Target, a thioredoxin family protein from a Deltaproteobacteria bacterium: MSKVIELNDDTFKTAIADAPLAFVDFYADWCGPCRLFSPVFSRVAEKHDDLRFFKIDGDLHAQSRADVTIDNLPFVAAYRNGAFIEGFSTTVEAGLESFIARMKAKNAK

Starting nanobody, numbered sequentially along its chain: EVQLLESGGGLVQPGGSLRLSCAASGRTSRIPGIGWFRQAPGKGREFVATISRRSGLAYYGDSVKGRFTISRDNSKNTAYLQMNSLRAEDTAVYYCAAIVRKDAYYDEPEDYDYWGQGTQVTVSS

In silico complex, binder last:
């Protein structure tokens, strides 16, 4: 069962606000590397039961990325209680795991 | 039908900047994406950057990210490629291209329906 929940502009703010630490995969249907990254993101999400993972089409749902500057794709954004922390563009599992670890340490302050 | 016209190419020194323009005309209301590709002599066509006309969301090839910025002005049916920190390896003919079909990959040249004639960019000391 997929742990990653698909969002849109209507569900984004509520879903992110309900999560103490959340990670969002911003993708686009026309982005080849995004499609290859999707199973990587899902696999990592299943390893982290204590965290919330979402995905959203950033081309269709531009309001949800109003607070984020996406400089390339795929793009992972971290949120603490609905507030944007940091974003990171990666295509590999090791990069994503490193980003998650940094966001958990950053929020432990 | 769609016609694309590139401009802004030229000769520039290493470390310099150029701004390319791609003006679209014809049946432009159905162009969801505009991209830039480049081709150096003896090489295949390399993806440079693409932009969604709907949202302005952009995607870059690894060789140019951080140095090039793509943008669009939908009121003029024009896409722009700002090229900074230019290097000798950026020397190429730059082509803009447009997608009109659905279910396209914006980094795949075979998925682009219309192409401009190209504009030469030469980076030389």
């Amino acid at each position: 069962m997929s742990k990653v929940i698909e969002l849109n502009d209507d569900t984004f703010k509520t879903a992110i606000a309900d999560a103490p630490l959340a990670f969002v995969d911003f993708y686009a249907d026309w982005c080849g590397p995004c499609r290859l990254f999707s199973p990587v993101f899902s696999r990592v999400a299943e390893k982290h039961d204590d965290l919330r993972f979402f995905k959203i089409d950033g081309d269709l749902h531009a309001q949800s990325r109003a607070d984020v500057t996406i400089d390339n794709l795929p793009f992972v954004a971290a949120y603490r209680n609905g507030a944007f922390i940091e974003g990171f563009s990666t295509t590999v599992e090791a990069g994503l795991e490193s980003f998650i670890a940094r966001m958990k340490a950053k929020n432990a302050k | 039908e769609v016609q694309l016209l590139e401009s802004g190419g030229g000769l520039v020194q290493p470390g310099g900047s150029l701004r390319l323009s791609c003006a679209a005309s014809g049946r432009t209301s159905r162009i969801p994406g505009i991209g830039w590709f480049r081709q150096a002599p003896g090489k295949g066509r390399e993806f440079v950057a693409t932009i969604s006309r709907r949202s302005g969301l952009a995607y870059y090839g690894d060789s140019v990210k951080g140095r090039f910025t793509i943008s669009r002005d939908n009121s003029k049916n024009t896409a722009y490629l700002q090229m900074n920190s230019l290097r000798a390896e950026d020397t190429a003919v730059y082509y803009c291209a447009a997608i009109v079909r659905k279910d396209a990959y914006y980094d795949e040249p075979e998925d682009y329906d219309y192409w401009g004639q190209g504009t030469q960019v030469t980076v030389s000391s």

All structures and binding outcomes here are computed predictions, with nothing measured in the laboratory.

## Design 1

Q: Is L57→A + Y106→V likely to gain or lose affinity for the target?

A: Likely to lose a great deal, and no reliable pose emerges. The binder's L57, in CDR2, nestles among target W30, G58, D59, R65, I70 and L73. Its Y106, in CDR3, lies against target W30 and shares a backbone hydrogen bond with it. Shrinking both probably strips away nonpolar contact, though their separate costs are unknown.

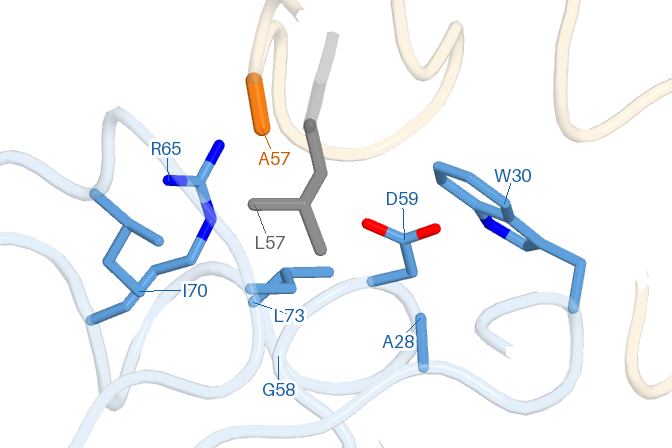
L57→A near target W30, I70 and L73, with the old side chain gray, the new one orange and target residues blue. Dashes in these pictures mark polar contacts in a single prediction; the text follows the consensus of the predictions, so the two can differ.

## Design 2

Q: Would the nanobody bind better or worse after S52→L + R54→H + Y106→E?

A: Far worse, by prediction, with no dependable placement. In CDR2, S52 touches target W30 and hydrogen-bonds to target D59, while R54 forms a salt bridge with that aspartate. Leucine cannot supply that hydrogen bond, histidine is mostly uncharged, and glutamate brings charge beside the tryptophan. Any of these could contribute.

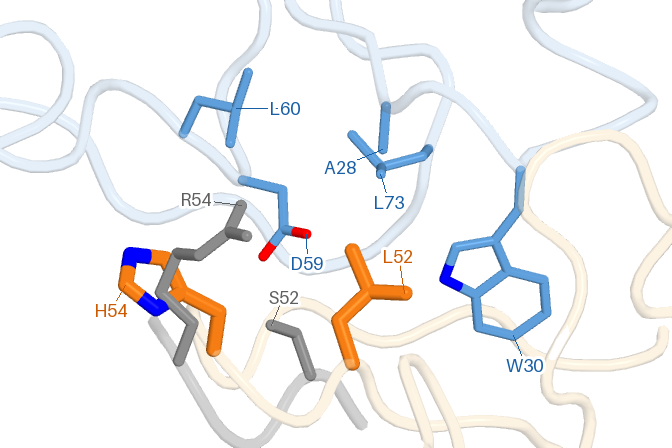
S52→L and R54→H near target W30, D59 and L60.

## Design 3

Q: Should D103→G be considered a gain-of-binding variant?

A: Yes, it is predicted to gain binding, and becomes the running best. Neither residue at this CDR3 position keeps contact with the target, although the binder's framework Y60 now meets target N72. Glycine may let the loop settle differently, but the contacts do not establish why.

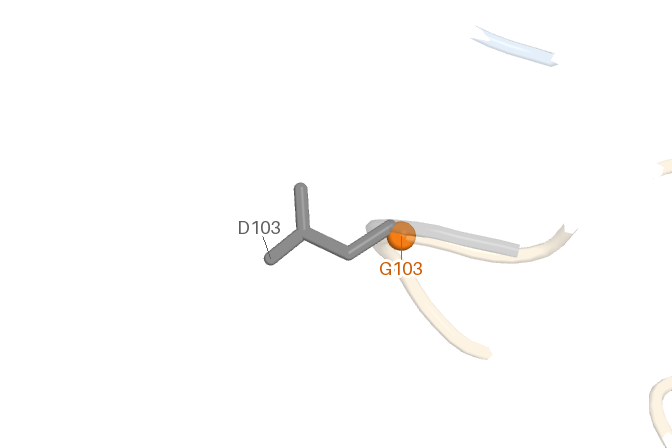
D103→G, with no target residue close enough to draw.

## Design 4

Q: What is the expected outcome of K102→E relative to the running best?

A: Likely comparable, so K102 stays. Neither lysine nor glutamate engages the target from this CDR3 position, which may be why reversing the charge matters little.

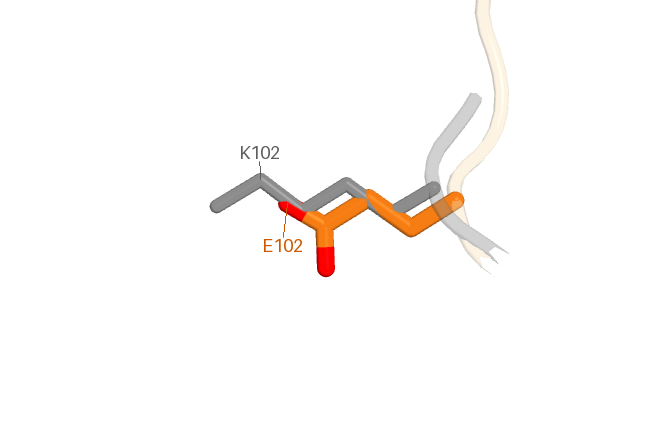
K102→E, with no target residue in drawing range.

## Design 5

Q: Does Y59→H + D107→T render the binder less effective?

A: No, it is predicted to be about equally effective, and is not adopted. Y59, in CDR2, touches target W30, P33, N72 and L73; histidine keeps P33 and hydrogen-bonds to the L73 backbone. In CDR3, threonine rests against target P33, which D107 only grazed.

The binder's T50 gains contact with target W30, and its A58 a backbone bond to target L73. Meanwhile, S55 loses a hydrogen bond to target R65, and L57 leaves target W30 and D59. These shifts may cancel.

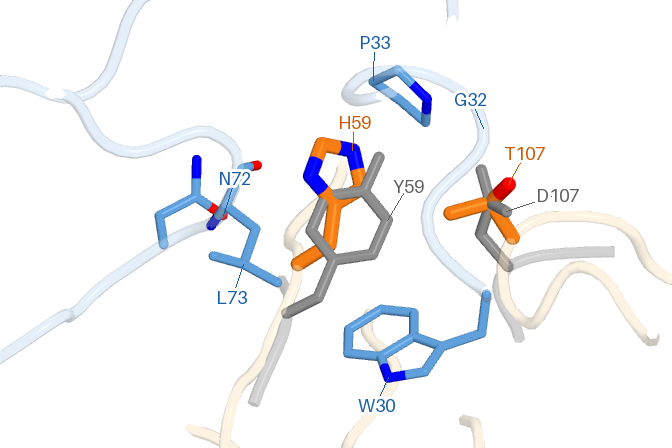
Y59→H and D107→T near target W30, P33 and L73.

## Design 6

Q: Is T50→Y + S52→E likely to gain or lose affinity?

A: Likely to lose heavily, with no trustworthy pose. T50, in CDR2, only brushes target W30, and tyrosine may not fit there. Glutamate replaces the serine that bonds to target D59, potentially setting two negative charges together.

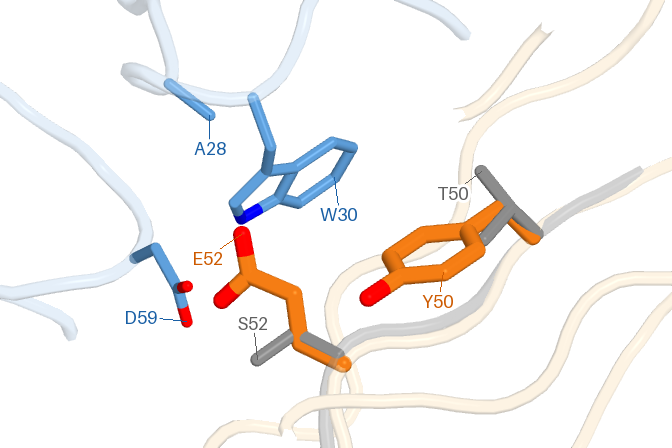
T50→Y and S52→E, overlaid on the earlier design's pose, near target W30 and D59.

## Design 7

Q: Would binding be better or worse after L57→E + A104→I?

A: Much worse, apparently, and the predicted placement becomes unreliable. Glutamate would put a charge where leucine meets target W30, I70 and L73, close to acidic D59. That looks costly, but the added bulk at CDR3 position 104, where alanine skims target W30, could also matter.

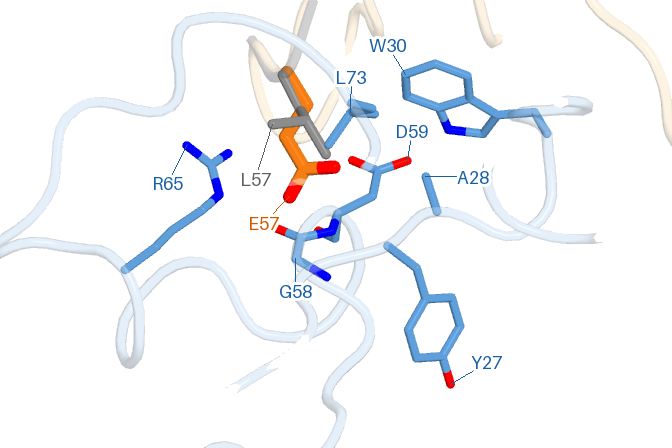
L57→E, overlaid on the earlier design's pose, near target W30, D59, R65 and L73.

## Design 8

Q: Does S52→E + Y59→W count as a gain-of-binding variant?

A: No, a large loss is predicted, without a credible pose. Both designs containing E52 fail to dock convincingly, consistent with repulsion from target D59. Neither isolates it, however, and here tryptophan also enlarges the ring beside target W30 and P33.

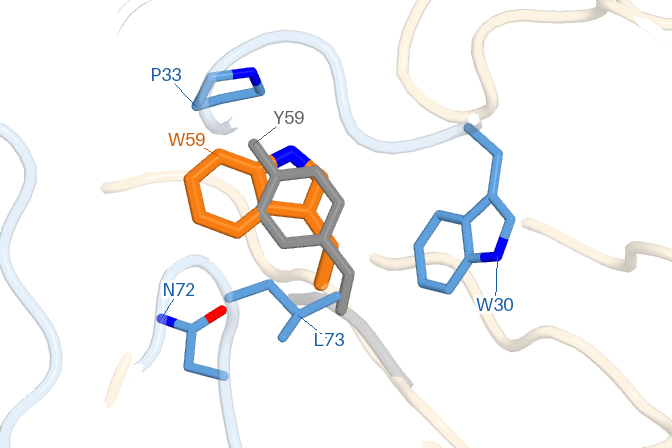
Y59→W near target W30, P33, N72 and L73.

## Design 9

Q: How is S55→N + Y106→F expected to compare with the running best?

A: Likely severely impaired. Phenylalanine preserves tyrosine's contact and backbone bond with target W30. In CDR2, S55 hydrogen-bonds to target D59 and R65; asparagine instead bonds to the D59 backbone and touches target A62, keeping only the backbone link to R65. This rearrangement may be costly, but the missing tyrosine hydroxyl cannot be excluded.

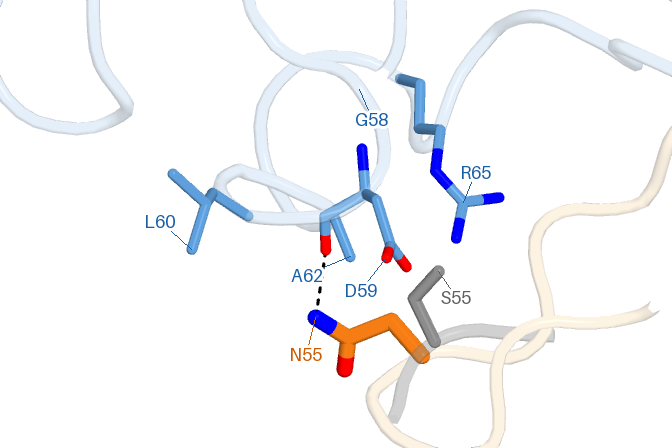
S55→N near target D59, A62 and R65.

## Design 10

Q: Does I34→Y + A58→S + Y105→L make the binder less effective?

A: No, it is predicted to be more effective, and all three mutations enter the running best. Position 34, in CDR1, stays off the target. S58, in CDR2, forms a backbone bond with target L73, as alanine also did in design 5. In CDR3, L105 keeps tyrosine's contact with target W30 and R35 but loses G32 and the hydrogen bond to R35.

The binder's Y59 gains target C31 and a bond to the G32 backbone, while S55 releases target R65 and R54 loses some contact with target D59. The new backbone bonds may outweigh the losses, but no single mutation can be credited.

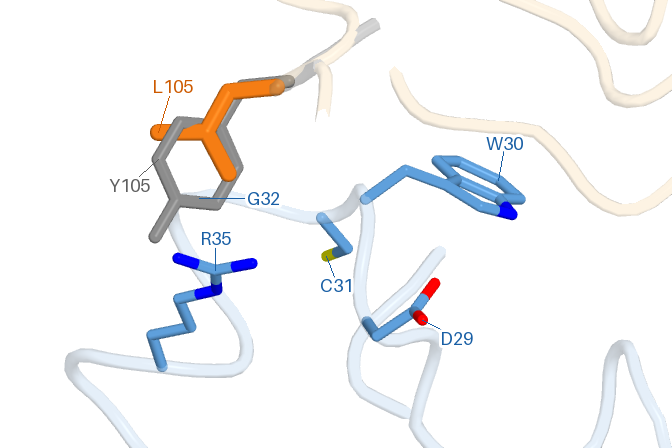
Y105→L near target W30, G32 and R35.

## Design 11

Q: Is R53→V + I99→V likely to gain or lose affinity?

A: Likely to gain, and both are carried forward. Neither CDR2 position 53 nor CDR3 position 99 holds a target contact before or after, so the contacts leave this unexplained.

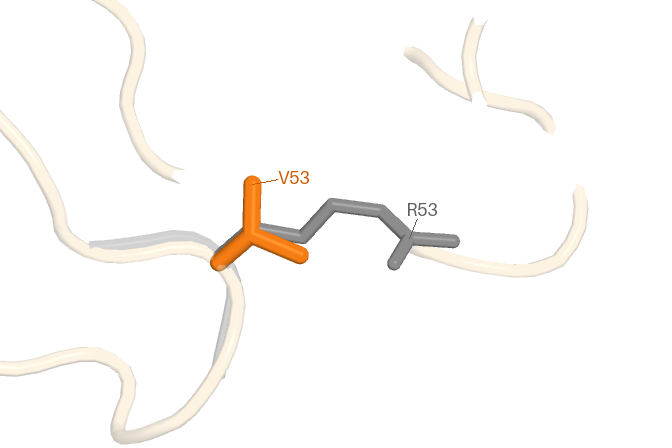
R53→V, with no target residue near enough to show.

## Design 12

Q: Would the nanobody bind better or worse after Y59→W alone?

A: Worse, according to the prediction. Tyrosine here touches target P33 and L73; tryptophan adds W30, C31 and N72, hydrogen-bonding to the last. The binder's S55 also regains target R65, and Y60 reaches target D71.

However, the backbone bonds from binder S58 to target L73 and binder Y60 to target N72 disappear, as does L105's contact with target R35. The larger ring seems to win its contacts at its neighbours' expense.

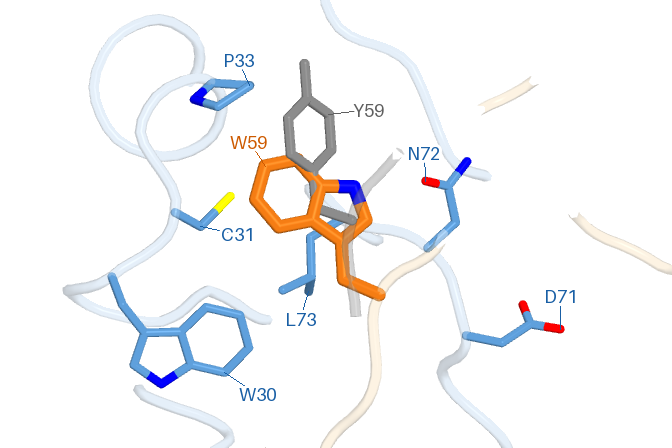
Y59→W near target W30, C31, P33, N72 and L73.

## Design 13

Q: Should T50→A + Y106→W be considered a gain-of-binding variant?

A: Yes, a gain is predicted, and it becomes the running best. Alanine gives up threonine's marginal contact with target W30, while W106 keeps tyrosine's contact and backbone bond there. The binder's Y60 also settles against target N72. A broader ring may cover W30 better, or alanine may make room; the pair cannot be separated.

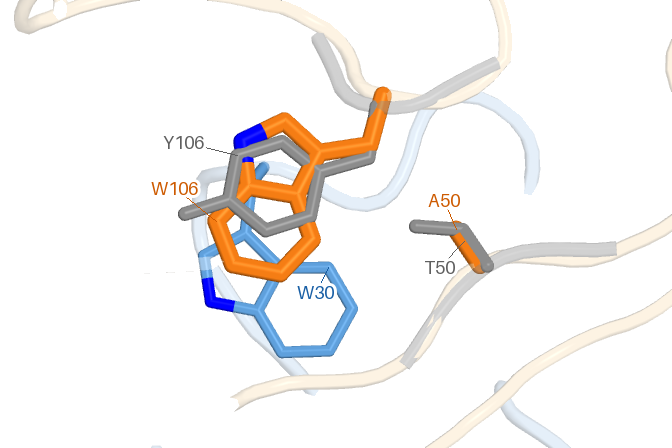
T50→A and Y106→W beside target W30.

## Design 14

Q: What is the expected outcome of D107→W?

A: Likely greatly impaired. D107 by now hydrogen-bonds to the backbone of target G32. Tryptophan trades that bond for contact with target G32 and L36, and the binder's Y59 loses its bond to the target W30 backbone. Since threonine was tolerated in design 5, bulk may be the difficulty.

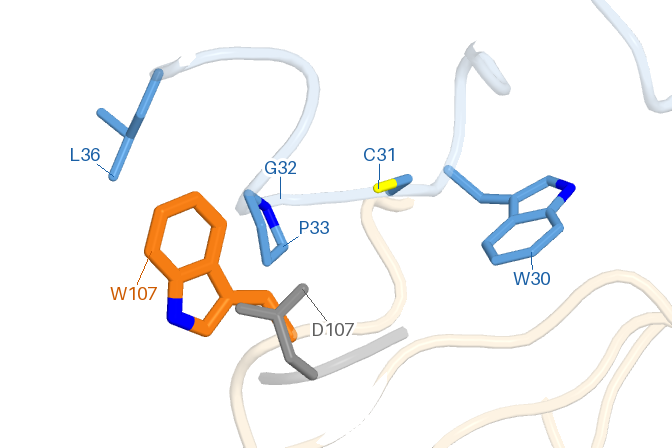
D107→W near target G32, P33 and L36.

## Design 15

Q: Does L57→V render the binder less effective?

A: Yes, it is predicted to be less effective. Valine still touches target W30, I70 and L73 but no longer reaches G58, D59 or R65. Being nonpolar is apparently insufficient without leucine's length.

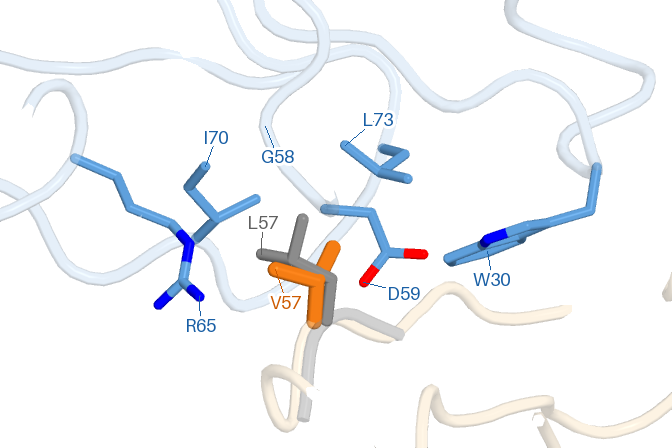
L57→V among target W30, G58, D59, R65, I70 and L73.

## Design 16

Q: Is Y59→Q + A104→T likely to gain or lose affinity?

A: Likely to lose. Glutamine keeps target C31 and P33 but gives up tyrosine's contact with L73 and W30, including the hydrogen bond. The binder's D107 also loses its bond to target G32. Position 104 only skims target D29 and W30 either way, so the missing ring is the likelier, though unproven, cause.

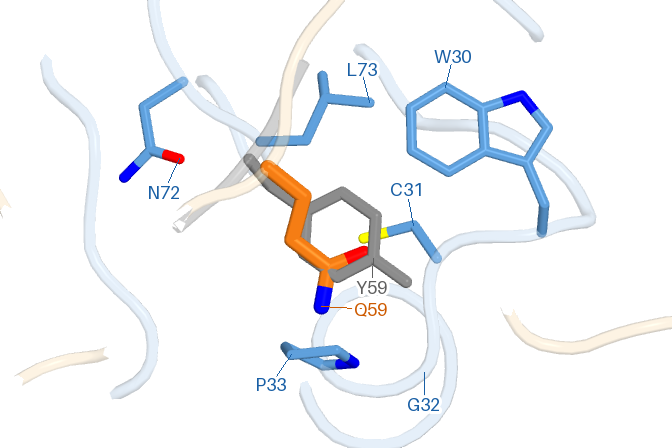
Y59→Q near target W30, C31, P33 and L73.

## Design 17

Q: Would binding be better or worse after K102→E + A104→V + W106→M?

A: Worse, the prediction suggests. Position 102 stays clear of the target, and 104 remains marginal. Methionine retains the contact and backbone bond with target W30, and the binder's R54 gains contact with target D59. A flexible chain may cover W30 less well than a ring, but the contacts do not show this.

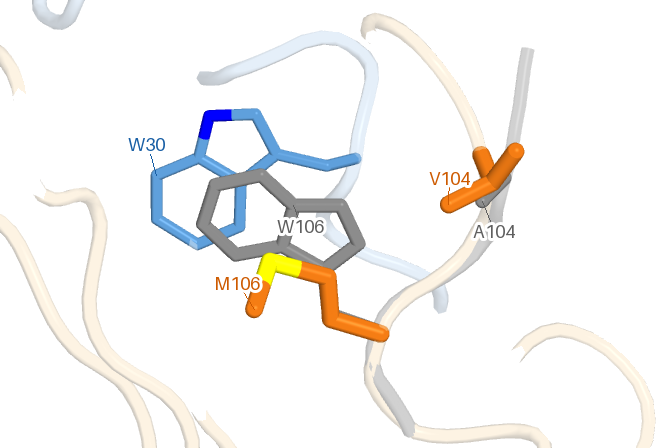
A104→V and W106→M beside target W30.

## Design 18

Q: Is A104→V + W106→G a gain-of-binding variant?

A: No, it is predicted to lose binding sharply. V104 merely brushes target W30, and glycine abandons both tryptophan's contact and its backbone bond there. The binder's Y59 loses target L73, and D107 its bond to target G32. Design 17 shares V104 and suffers less, pointing toward position 106.

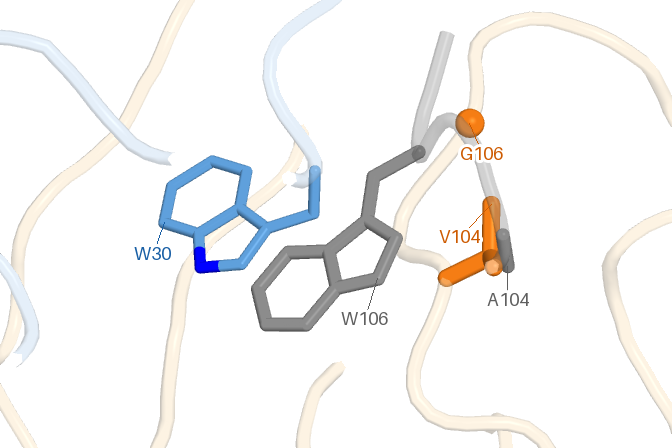
A104→V and W106→G beside target W30.

## Design 19

Q: How is W106→Q expected to fare against the running best?

A: Likely far worse. Glutamine still touches target W30 and keeps the backbone bond, so the contacts alone do not explain the drop. A polar amide is presumably a poorer partner for that aromatic surface.

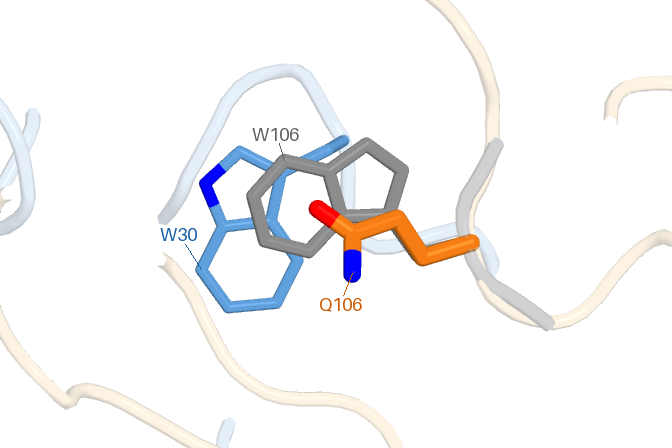
W106→Q beside target W30.

## What this target wants

The overall best is design 13, with a confidently modelled interface and far better predicted binding than the start. It carries I34→Y + T50→A + R53→V + A58→S + I99→V + D103→G + Y105→L + Y106→W.

Final sequence: EVQLLESGGGLVQPGGSLRLSCAASGRTSRIPGYGWFRQAPGKGREFVAAISVRSGLSYYGDSVKGRFTISRDNSKNTAYLQMNSLRAEDTAVYYCAAVVRKGALWDEPEDYDYWGQGTQVTVSS

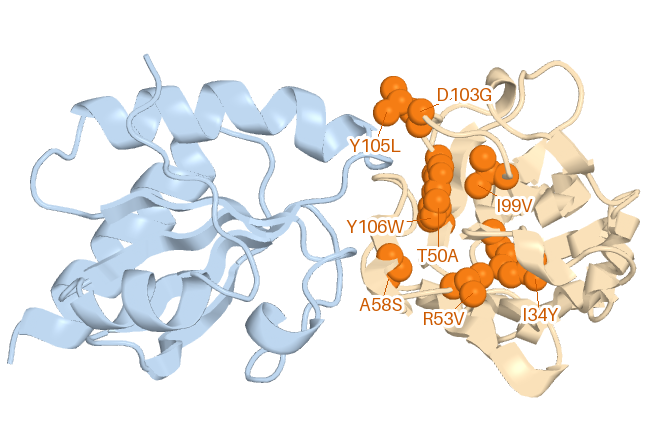
The final complex, with the target pale blue, the binder pale orange and side chains that differ from the start as orange spheres.

The predictions favor surrounding target W30 with nonpolar and aromatic binder side chains: a full-length leucine at 57, a moderately sized ring such as tyrosine at 59, leucine at 105 and a large aromatic at 106, with tryptophan in the best design. At target D59, they favor small hydrogen-bonding serines at 52 and 55 and a positive R54. Backbone bonds complete the interface, joining binder S58 to target L73 and binder Y60 to target N72, while binder D107 bonds to the backbone of target G32.

They disfavor shortening L57, putting tryptophan at 59 or 107, and making 106 small or polar. Negative charge at 52 or 57 also looks unfavorable, though it appears only alongside other mutations. Positions away from the target deserve exploring, but added contacts that displace existing backbone bonds are best avoided.